# Substitutions in an antibody Fv against a Theileria prefoldin subunit

The target was a prefoldin subunit from Theileria, possibly a single domain of it.

Target sequence: MEDLINEINSLREKHREQTIVHSQLLTQQNESTAALNEIKLVEDDTKIFKATGPILTSQTKEDAVSTISKRLEYINTEIETVDKSITTLQSKIEEKCKKLEALKAKNTPTVPAST

Starting Fv, with heavy (HC) and light (LC) chains each numbered sequentially: VH: EVQLVQSGAEVKKPGASVKVSCKASGYTYKDSIMYWVRQAPGQGLEWIGEIDMYLREINFNEKFKSRATLTVDTSTSTAYLELSSLRSEDTAVYYCARGPGRMYWGQGTLVTVSS VL: DIQMTQSPSSLSASVGDRVTITCKASQNVEKFLAWFQQKPGKAPKGLIRSISKLESGVPSRFSGSGSGTDFTLTISSLQPEDFATYYCQQSFGSSSTFGQGTKVEIK

The predicted pose of the binder on its target:
């Protein structure tokens, strides 16, 4: 019984950690999506500058779109992984909680019905 | 490019054990789940279990839980399925697969269990 | 355990036909639904994940749809290389199950 409680608590901690990672990834996805949409509105021959440390360097619209699209691909792949992890953790916690409740029911003394 | 290369065909007697290897190359395991699936002759796909490399969690089909062991050697990027107490019904092609996201499949390993 | 029921178990079709295959889950599997193609003697190949996301390199004649418990794989114009067995898979939670498969044969 105590081992099962410890397992549940460990899974809940992992679940909290994954929820935080998921929120961070959604923020990054929104920022990158917004940046991509802004760049797509720019005319093709407009110079776009990116920060490389303390220096601004120019790039084409095509290069900027490619860079942000690759970042989004990476972020989306990470979101898929974290989505699966959260669902797996939820399911395992539910299973172990059901086992714990079943063990509690077996170990509960029978109480006579009161009048 | 992700590739999964499995160990060669095996012939076993009933009651023996088999250990199938699955070597991954071309990608990190960080965002992967290694699935094990089998297919008996003329039959459909049957999930055996999975090892989530990121969460360090293992899930089994209850049918195999008492006989199957899943491990990963991260230094060689090799996953293993060990199935004990073999029966003639365990004759199948055994596949490893990698997800979530795009799913990559090994070539399969034929395990034949016969007297 | 989540059961996955595929229909039909087999079908015969001609090149150019529109083919639909259905998959029903015994409970809501959210977006964790994928489709695979398998040819004789070969490993399965991913076609679609997350209900409708086409895998890289898969022709656009393949599409997936559905939600909740009911899902459909559609081949808009069947080609000679599409004669194969198709499987749906749920991967919701801590389990995974495949449908029993649908064999698509040339008429």
């Amino acid at each position: 019984m105590e081992d099962l409680i410890n397992e549940i608590n460990s899974l809940r901690e992992k679940h909290r950690e994954q929820t935080i990672v998921h929120s961070q990834l959604l923020t990054q996805q929104n920022e990158s999506t917004a940046a991509l949409n802004e760049i797509k509105l720019v005319e093709d021959d407009t110079k776009i500058f990116k920060a490389t440390g303390p220096i601004l360097t120019s790039q084409t619209k095509e290069d900027a779109v490619s860079t942000i699209s690759k970042r989004l691909e990476y972020i989306n792949t990470e979101i898929e992984t974290v989505d699966k992890s959260i669902t797996t953790l939820q399911s395992k916690i539910e299973e172990k909680c059901k086992k714990l409740e079943a063990l509690k029911a077996k170990n509960t003394p029978t109480v006579p019905a009161s009048t | 490019e992700v590739q999964l290369v499995q160990s060669g065909a095996e012939v076993k007697k009933p009651g023996a054990s088999v250990k199938v290897s699955c070597k991954a190359s071309g990608y990190t395991y960080k965002d992967s789940i290694m699935y094990w699936v089998r297919q008996a002759p003329g039959q459909g796909l049957e999930w055996i279990g999975e090892i989530d490399m990121y969460l360090r969690e293992i899930n089994f089909n209850e049918k195999f839980k008492s006989r199957a062991t899943l491990t990963v050697d991260t230094s060689t990027s090799t996953a293993y399925l060990e199935l004990s107490s073999l029966r003639s019904e365990d004759t199948a092609v055994y596949y490893c697969a990698r997800g979530p996201g795009r799913m990559y499949w090994g070539q399969g390993t034929l395990v034949t269990v016969s007297s | 355990d989540i059961q996955m029921t595929q229909s039909p178990s087999s079908l015969s079709a001609s090149v150019g036909d529109r083919v639909t295959i259905t998959c029903k889950a015994s409970q809501n599997v959210e977006k964790f639904l994928a489709w695979f193609q398998q040819k004789p003697g070969k490993a399965p190949k991913g076609l679609i994940r997350s209900i409708s996301k086409l895998e890289s390199g898969v022709p656009s004649r393949f599409s997936g749809s559905g939600s909740g418990t009911d899902f459909t794989l559609t081949i808009s114009s069947l080609q000679p290389e599409d004669f194969a067995t198709y499987y749906c898979q749920q991967s919701f939670g801590s389990s995974s199950t495949f449908g029993q498969g649908t064999k698509v044969e040339i008429k």

All structures and outcomes here are computed predictions, untested by experiment.

## HC N59S

HC N59S presumably made the Fv a better binder than the starting design. In CDR-H2, the asparagine had hydrogen-bonded to target K92, whereas serine only grazed T88 and K92. Meanwhile, LC G93 gained a backbone hydrogen bond to target T87, and LC S94 packed against K92. The smaller side chain may have let CDR-L3 settle closer to the helix. This variant became the reference.

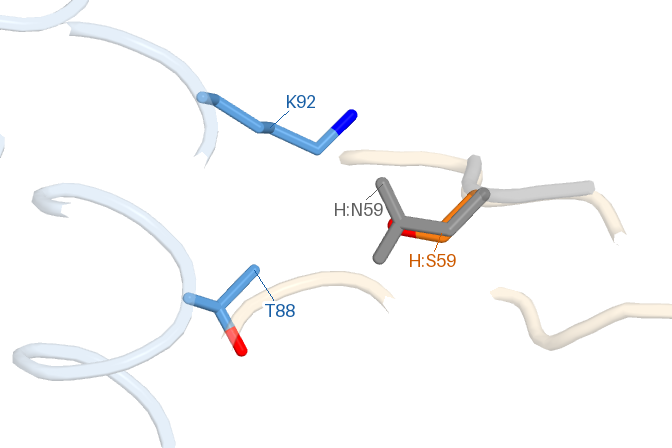
HC N59S beside target T88 and K92, with the old side chain gray, the new one orange and target residues blue. These views use one predicted model apiece and draw its polar contacts as dashes; the text goes by what most predictions agree on, which may be fewer bonds.

## HC I33Y and LC S94V

With HC I33Y and LC S94V applied, predicted binding fell sharply. HC I33 in CDR-H1 had rested against target K84, while LC S94 in CDR-L3 had hydrogen-bonded to target S91 and E95 and packed on K92. The variant could not be placed reliably on the target. Valine lacks serine's hydroxyl and tyrosine adds bulk, but their effects could not be separated. Neither was kept.

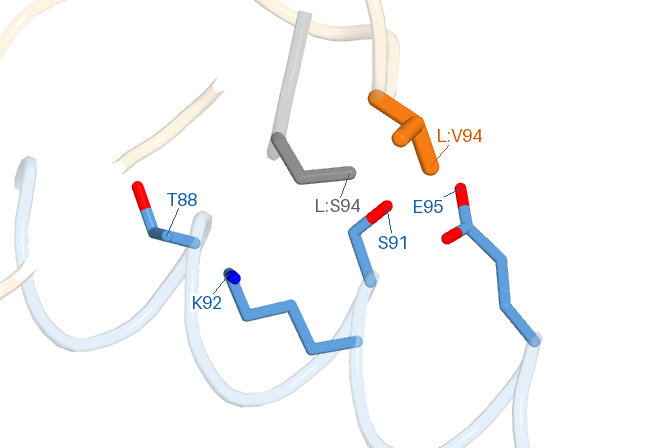
LC S94V laid onto the reference pose, with target T88, S91, K92 and E95.

## LC S50K and LC G93T

Binding-wise, the LC S50K and LC G93T variant was predicted to be severely impaired. LC S50 in CDR-L2 had only brushed target E80, but the backbone of LC G93 in CDR-L3 had hydrogen-bonded to K84, T87 and T88. No trustworthy pose emerged. A branched threonine might have disturbed the close approach that glycine allowed, although the lysine could also have been responsible. The reference stayed.

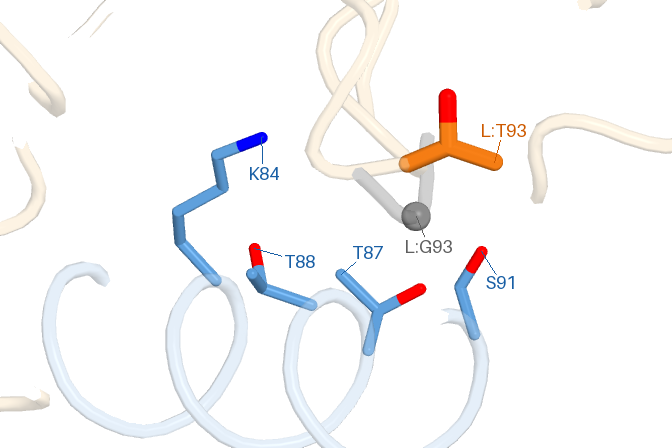
LC G93T superimposed on the reference pose, with target K84, T87, T88 and S91.

## HC I33V

HC I33V left predicted affinity about as it was. Isoleucine had packed against target K84, which the shorter valine hardly reached, and LC F92 also lost its packing on target T87. Some loosening here was apparently tolerable, but the substitution was not adopted.

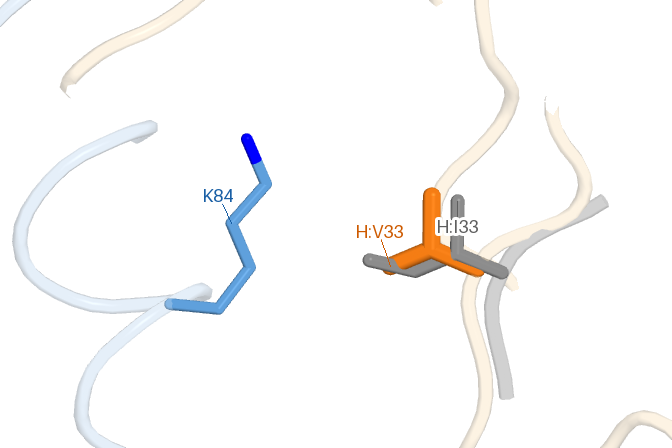
HC I33V next to target K84.

## HC I58T

In this Fv, HC I58T did not appreciably alter modelled binding. Both residues hydrogen-bonded to target K92 through the CDR-H2 backbone, which probably explained why swapping a hydrophobic side chain for a polar one mattered so little. The reference kept isoleucine.

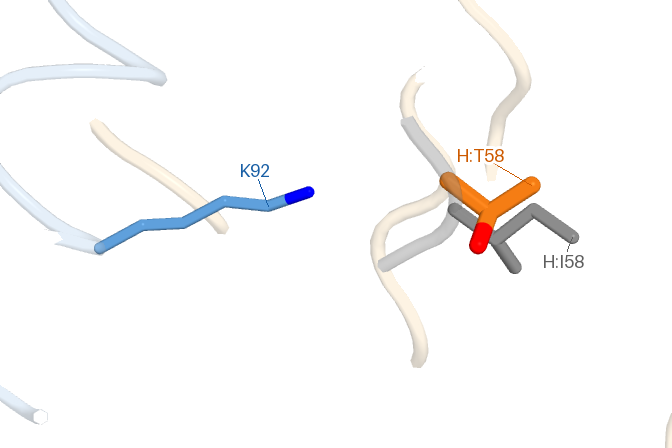
HC I58T next to target K92.

## LC F92T

When LC F92T was introduced into the reference, predicted binding weakened. The CDR-L3 phenylalanine had lain against target T87, and threonine made only marginal contact. It was probably too small to cover the surface that the ring had, and it was dropped.

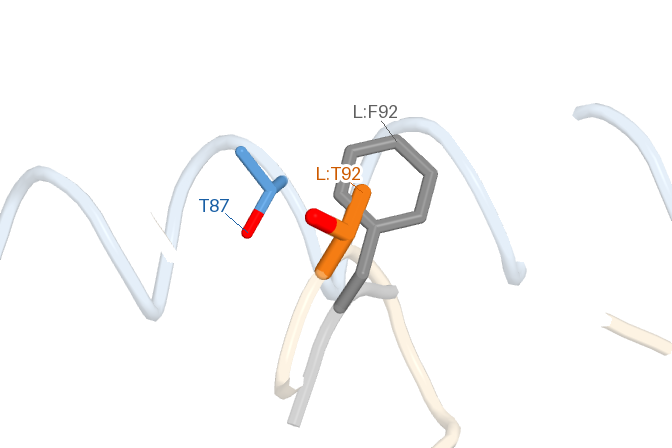
LC F92T beside target T87.

## LC F92Y

LC F92Y presumably left the Fv on par with the reference as a binder. Tyrosine preserved the packing on target T87, although LC S94 lost a hydrogen bond to target S91. Together with the threonine result, this suggested that the ring was useful and the added hydroxyl offered no net benefit. Phenylalanine stayed.

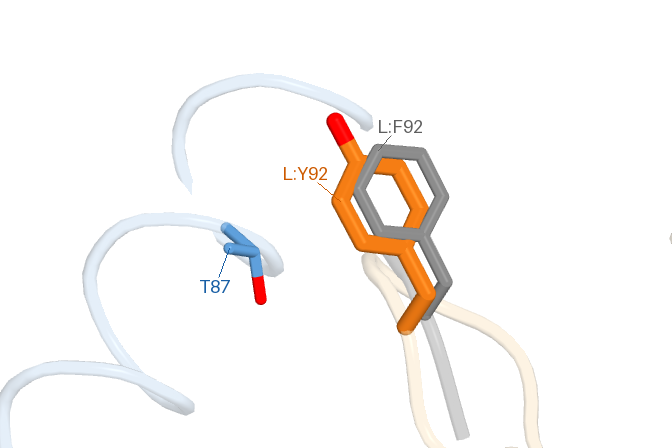
LC F92Y beside target T87.

## HC Y35P and HC E57L

Applying HC Y35P and HC E57L sent computed binding far down, and no dependable pose was found. HC Y35 in CDR-H1 had only skimmed target K84, whereas HC E57 in CDR-H2 had formed salt bridges with K14 and K92 and packed against K92. Leucine could not pair with those lysines, and proline might have distorted the strand supporting CDR-H1. Either could have caused the loss, and both were discarded.

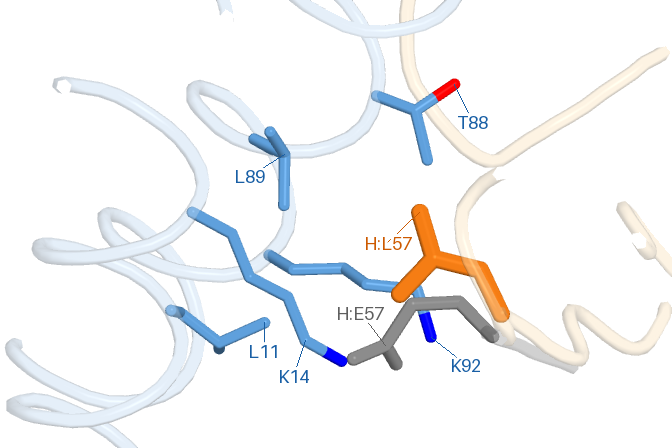
HC E57L overlaid on the reference pose, with target L11, K14, T88, L89 and K92.

## HC Y54R and HC P100R

The HC Y54R and HC P100R variant showed improved predicted binding. In CDR-H2, tyrosine had packed on and hydrogen-bonded to target Q18. Arginine retained a hydrogen bond to Q18, added one to S85 and lay against T81. In CDR-H3, HC P100 had packed on T81, and its replacement formed a salt bridge with target E78. LC G93 lost its backbone bond to T87.

Long, positively charged side chains plausibly suited this polar patch near an acidic residue, though neither substitution was tried alone. Both entered the new reference.

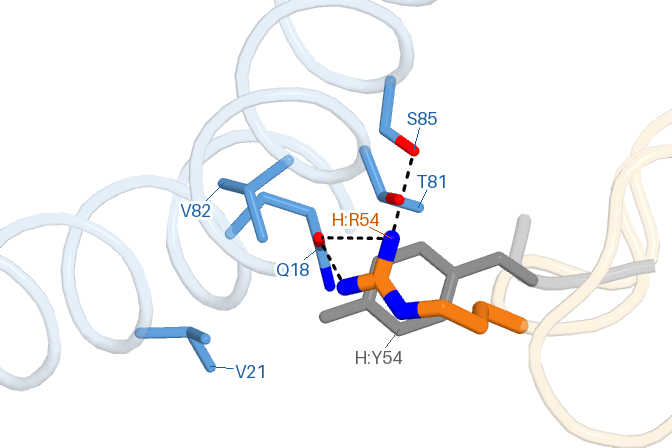
HC Y54R with target Q18, V21, T81, V82 and S85.

## HC E57G and LC R49K

HC E57G with LC R49K greatly weakened predicted affinity, leaving no credible pose. HC E57 had bridged target K14 and K92 and packed on L11, none of which glycine had a side chain to reproduce. Framework residue LC R49 had paired with target E80, and lysine at least preserved the charge. That made the lost glutamate the likelier cause, without proving it. The reference was retained.

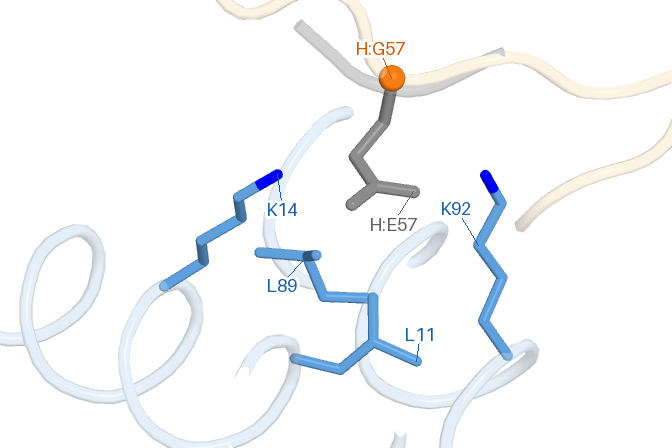
HC E57G placed on the reference pose, with target L11, K14, L89 and K92.

## HC I33Y and HC R54H

Together, HC I33Y and HC R54H made little difference to modelled binding. Tyrosine packed on target K84 as isoleucine had. Histidine only brushed Q18, giving up arginine's hydrogen bonds to Q18 and S85 and its packing on T81, while LC S94 lost its bond to target E95. The contacts did not explain why these losses cost so little.

The tolerance of HC Y33 cast suspicion on LC S94V in the earlier pairing, although the background had changed. Neither substitution was carried forward.

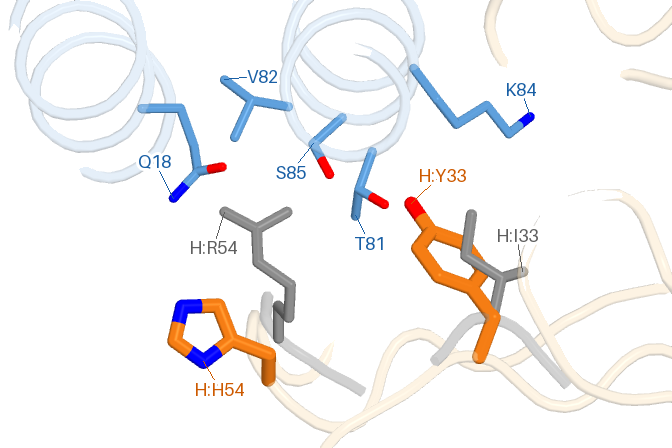
HC R54H and HC I33Y with target Q18, T81, V82, K84 and S85.

## LC F32V and LC S91E

When LC F32V and LC S91E were introduced, predicted binding was much weakened. LC F32 in CDR-L1 had covered target D83, K84 and T87, whereas valine held no stable contact. LC S91 in CDR-L3 had made a backbone hydrogen bond to K84, but glutamate scarcely touched that lysine despite its opposite charge.

The LC G93 bond to K84, the LC S94 bond to E95 and the HC R100 salt bridge to E78 also disappeared, and HC E62 came near the like-charged target E95. Disturbing the residues around K84 seemed to unsettle both chains, so the pair was rejected.

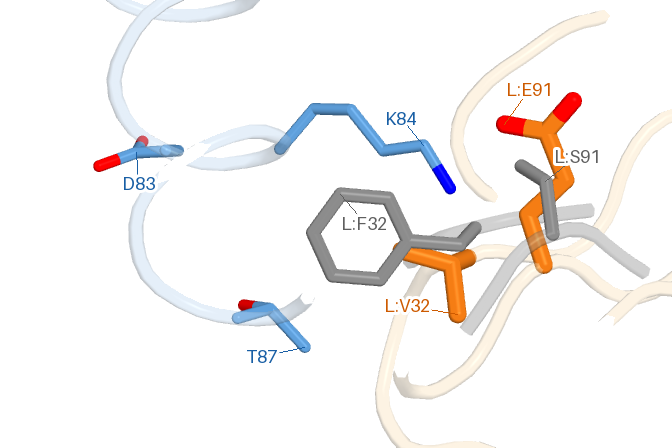
LC F32V and LC S91E with target D83, K84 and T87.

## HC D52S and HC E57Y

HC D52S with HC E57Y presumably made the Fv a far poorer binder, and its placement was uncertain. HC D52 in CDR-H2 had hydrogen-bonded to target S85, while HC E57 had engaged L11, K14 and K92. Both substitutions removed negative charge, and neither was kept. Every replacement of HC E57 had coincided with a large predicted loss, pointing to its salt bridges, but always alongside another substitution.

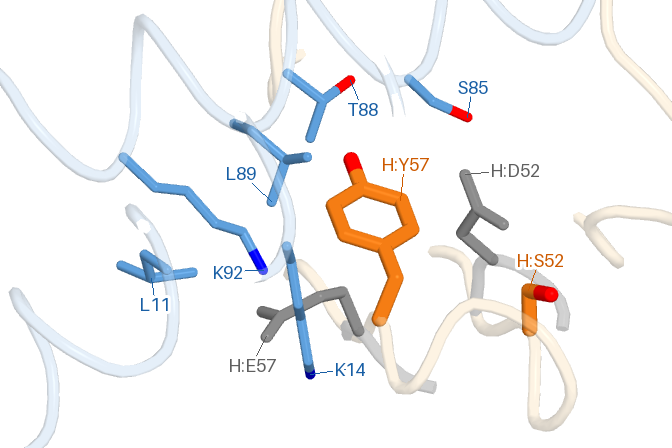
HC E57Y and HC D52S laid onto the reference pose, with target L11, K14, S85, T88, L89 and K92.

## HC L55I

With HC L55I applied, predicted binding went up. Isoleucine kept leucine's backbone hydrogen bond to target K14 and its packing on Q18, S85 and L89, and also reached T88. Neighboring HC R54 gained packing on Q18 and V82. The shifted branch point probably fitted CDR-H2 more snugly against the helices.

This apparently outweighed HC D31 approaching the like-charged target E78, and the loss of the LC F92 contact with T87 and the LC S94 bond to E95. The variant became the reference.

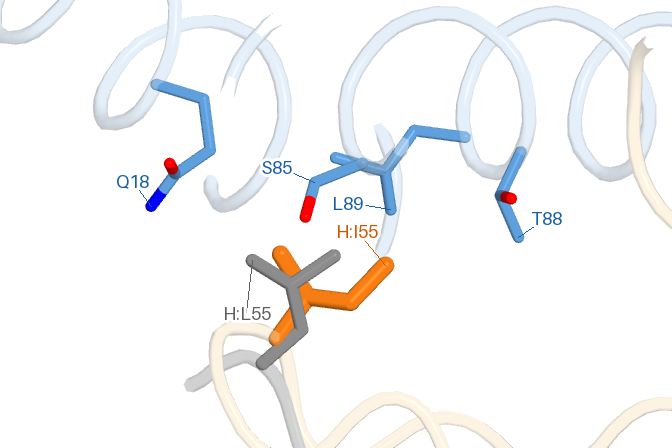
HC L55I among target Q18, S85, T88 and L89.

## HC R54Y and HC R56G

Binding-wise, the HC R54Y and HC R56G variant was predicted to be impaired. HC R54 had by then formed a salt bridge with target E78 and a hydrogen bond with T81, besides packing on Q18 and V82. Tyrosine packed on Q18, T81 and V82 but lacked those polar bonds. HC G56 lost arginine's backbone hydrogen bond to K14 and barely met that residue. Since histidine had been tolerated at HC 54 in another pairing, the glycine may well have contributed. Neither substitution was kept.

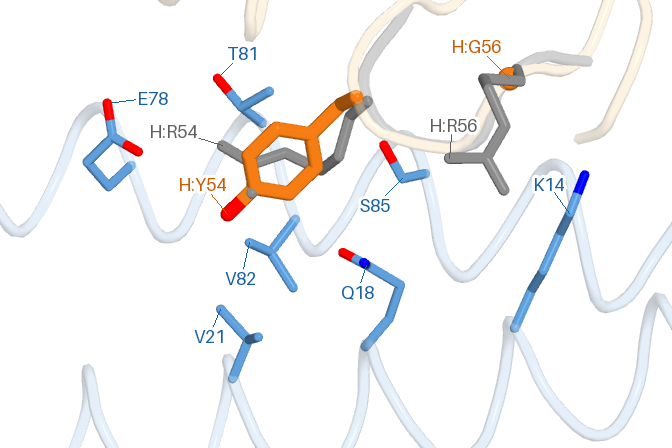
HC R54Y and HC R56G with target K14, Q18, V21, E78, T81, V82 and S85.

## The resulting Fv and the target's preferences

The best design carried HC Y54R, L55I, N59S and P100R with an unchanged LC. It was predicted to bind far better than the start, with a confidently modelled interface.

Final sequence: VH: EVQLVQSGAEVKKPGASVKVSCKASGYTYKDSIMYWVRQAPGQGLEWIGEIDMRIREISFNEKFKSRATLTVDTSTSTAYLELSSLRSEDTAVYYCARGRGRMYWGQGTLVTVSS VL: DIQMTQSPSSLSASVGDRVTITCKASQNVEKFLAWFQQKPGKAPKGLIRSISKLESGVPSRFSGSGSGTDFTLTISSLQPEDFATYYCQQSFGSSSTFGQGTKVEIK

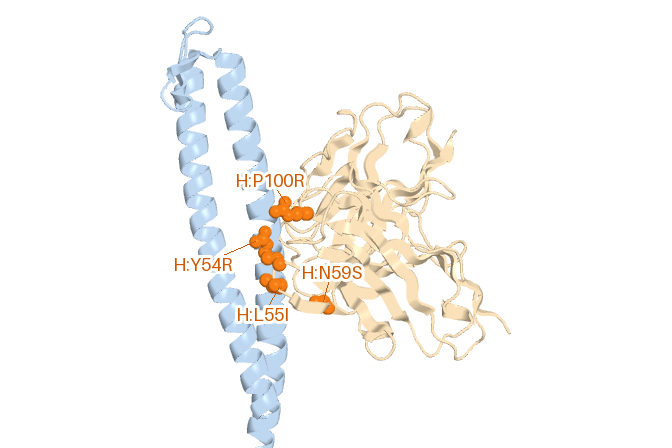
The final complex, with the target pale blue, the Fv pale orange and side chains differing from the start as orange spheres.

The predictions favored complementary charges along the target's helices: HC E57 between K14 and K92, HC E50 at K84, LC R49 at E80 and LC K31 at D83. Arginines at HC 54 and 100 were favored as a pair near E78, though HC 54 showed some latitude. Elsewhere the models preferred isoleucine at HC 55 against Q18, S85, T88 and L89, a small serine at HC 59, and aromatic rings at LC 32 and 92 near T87. HC 33 and 58 were more forgiving.

The predictions argued against shrinking LC F92. With less certainty, because the substitutions came in pairs, they also argued against neutralizing HC E57, shrinking LC F32, or replacing LC S91, G93 and S94, the small residues that hydrogen-bonded along the target helix from K84 to S91.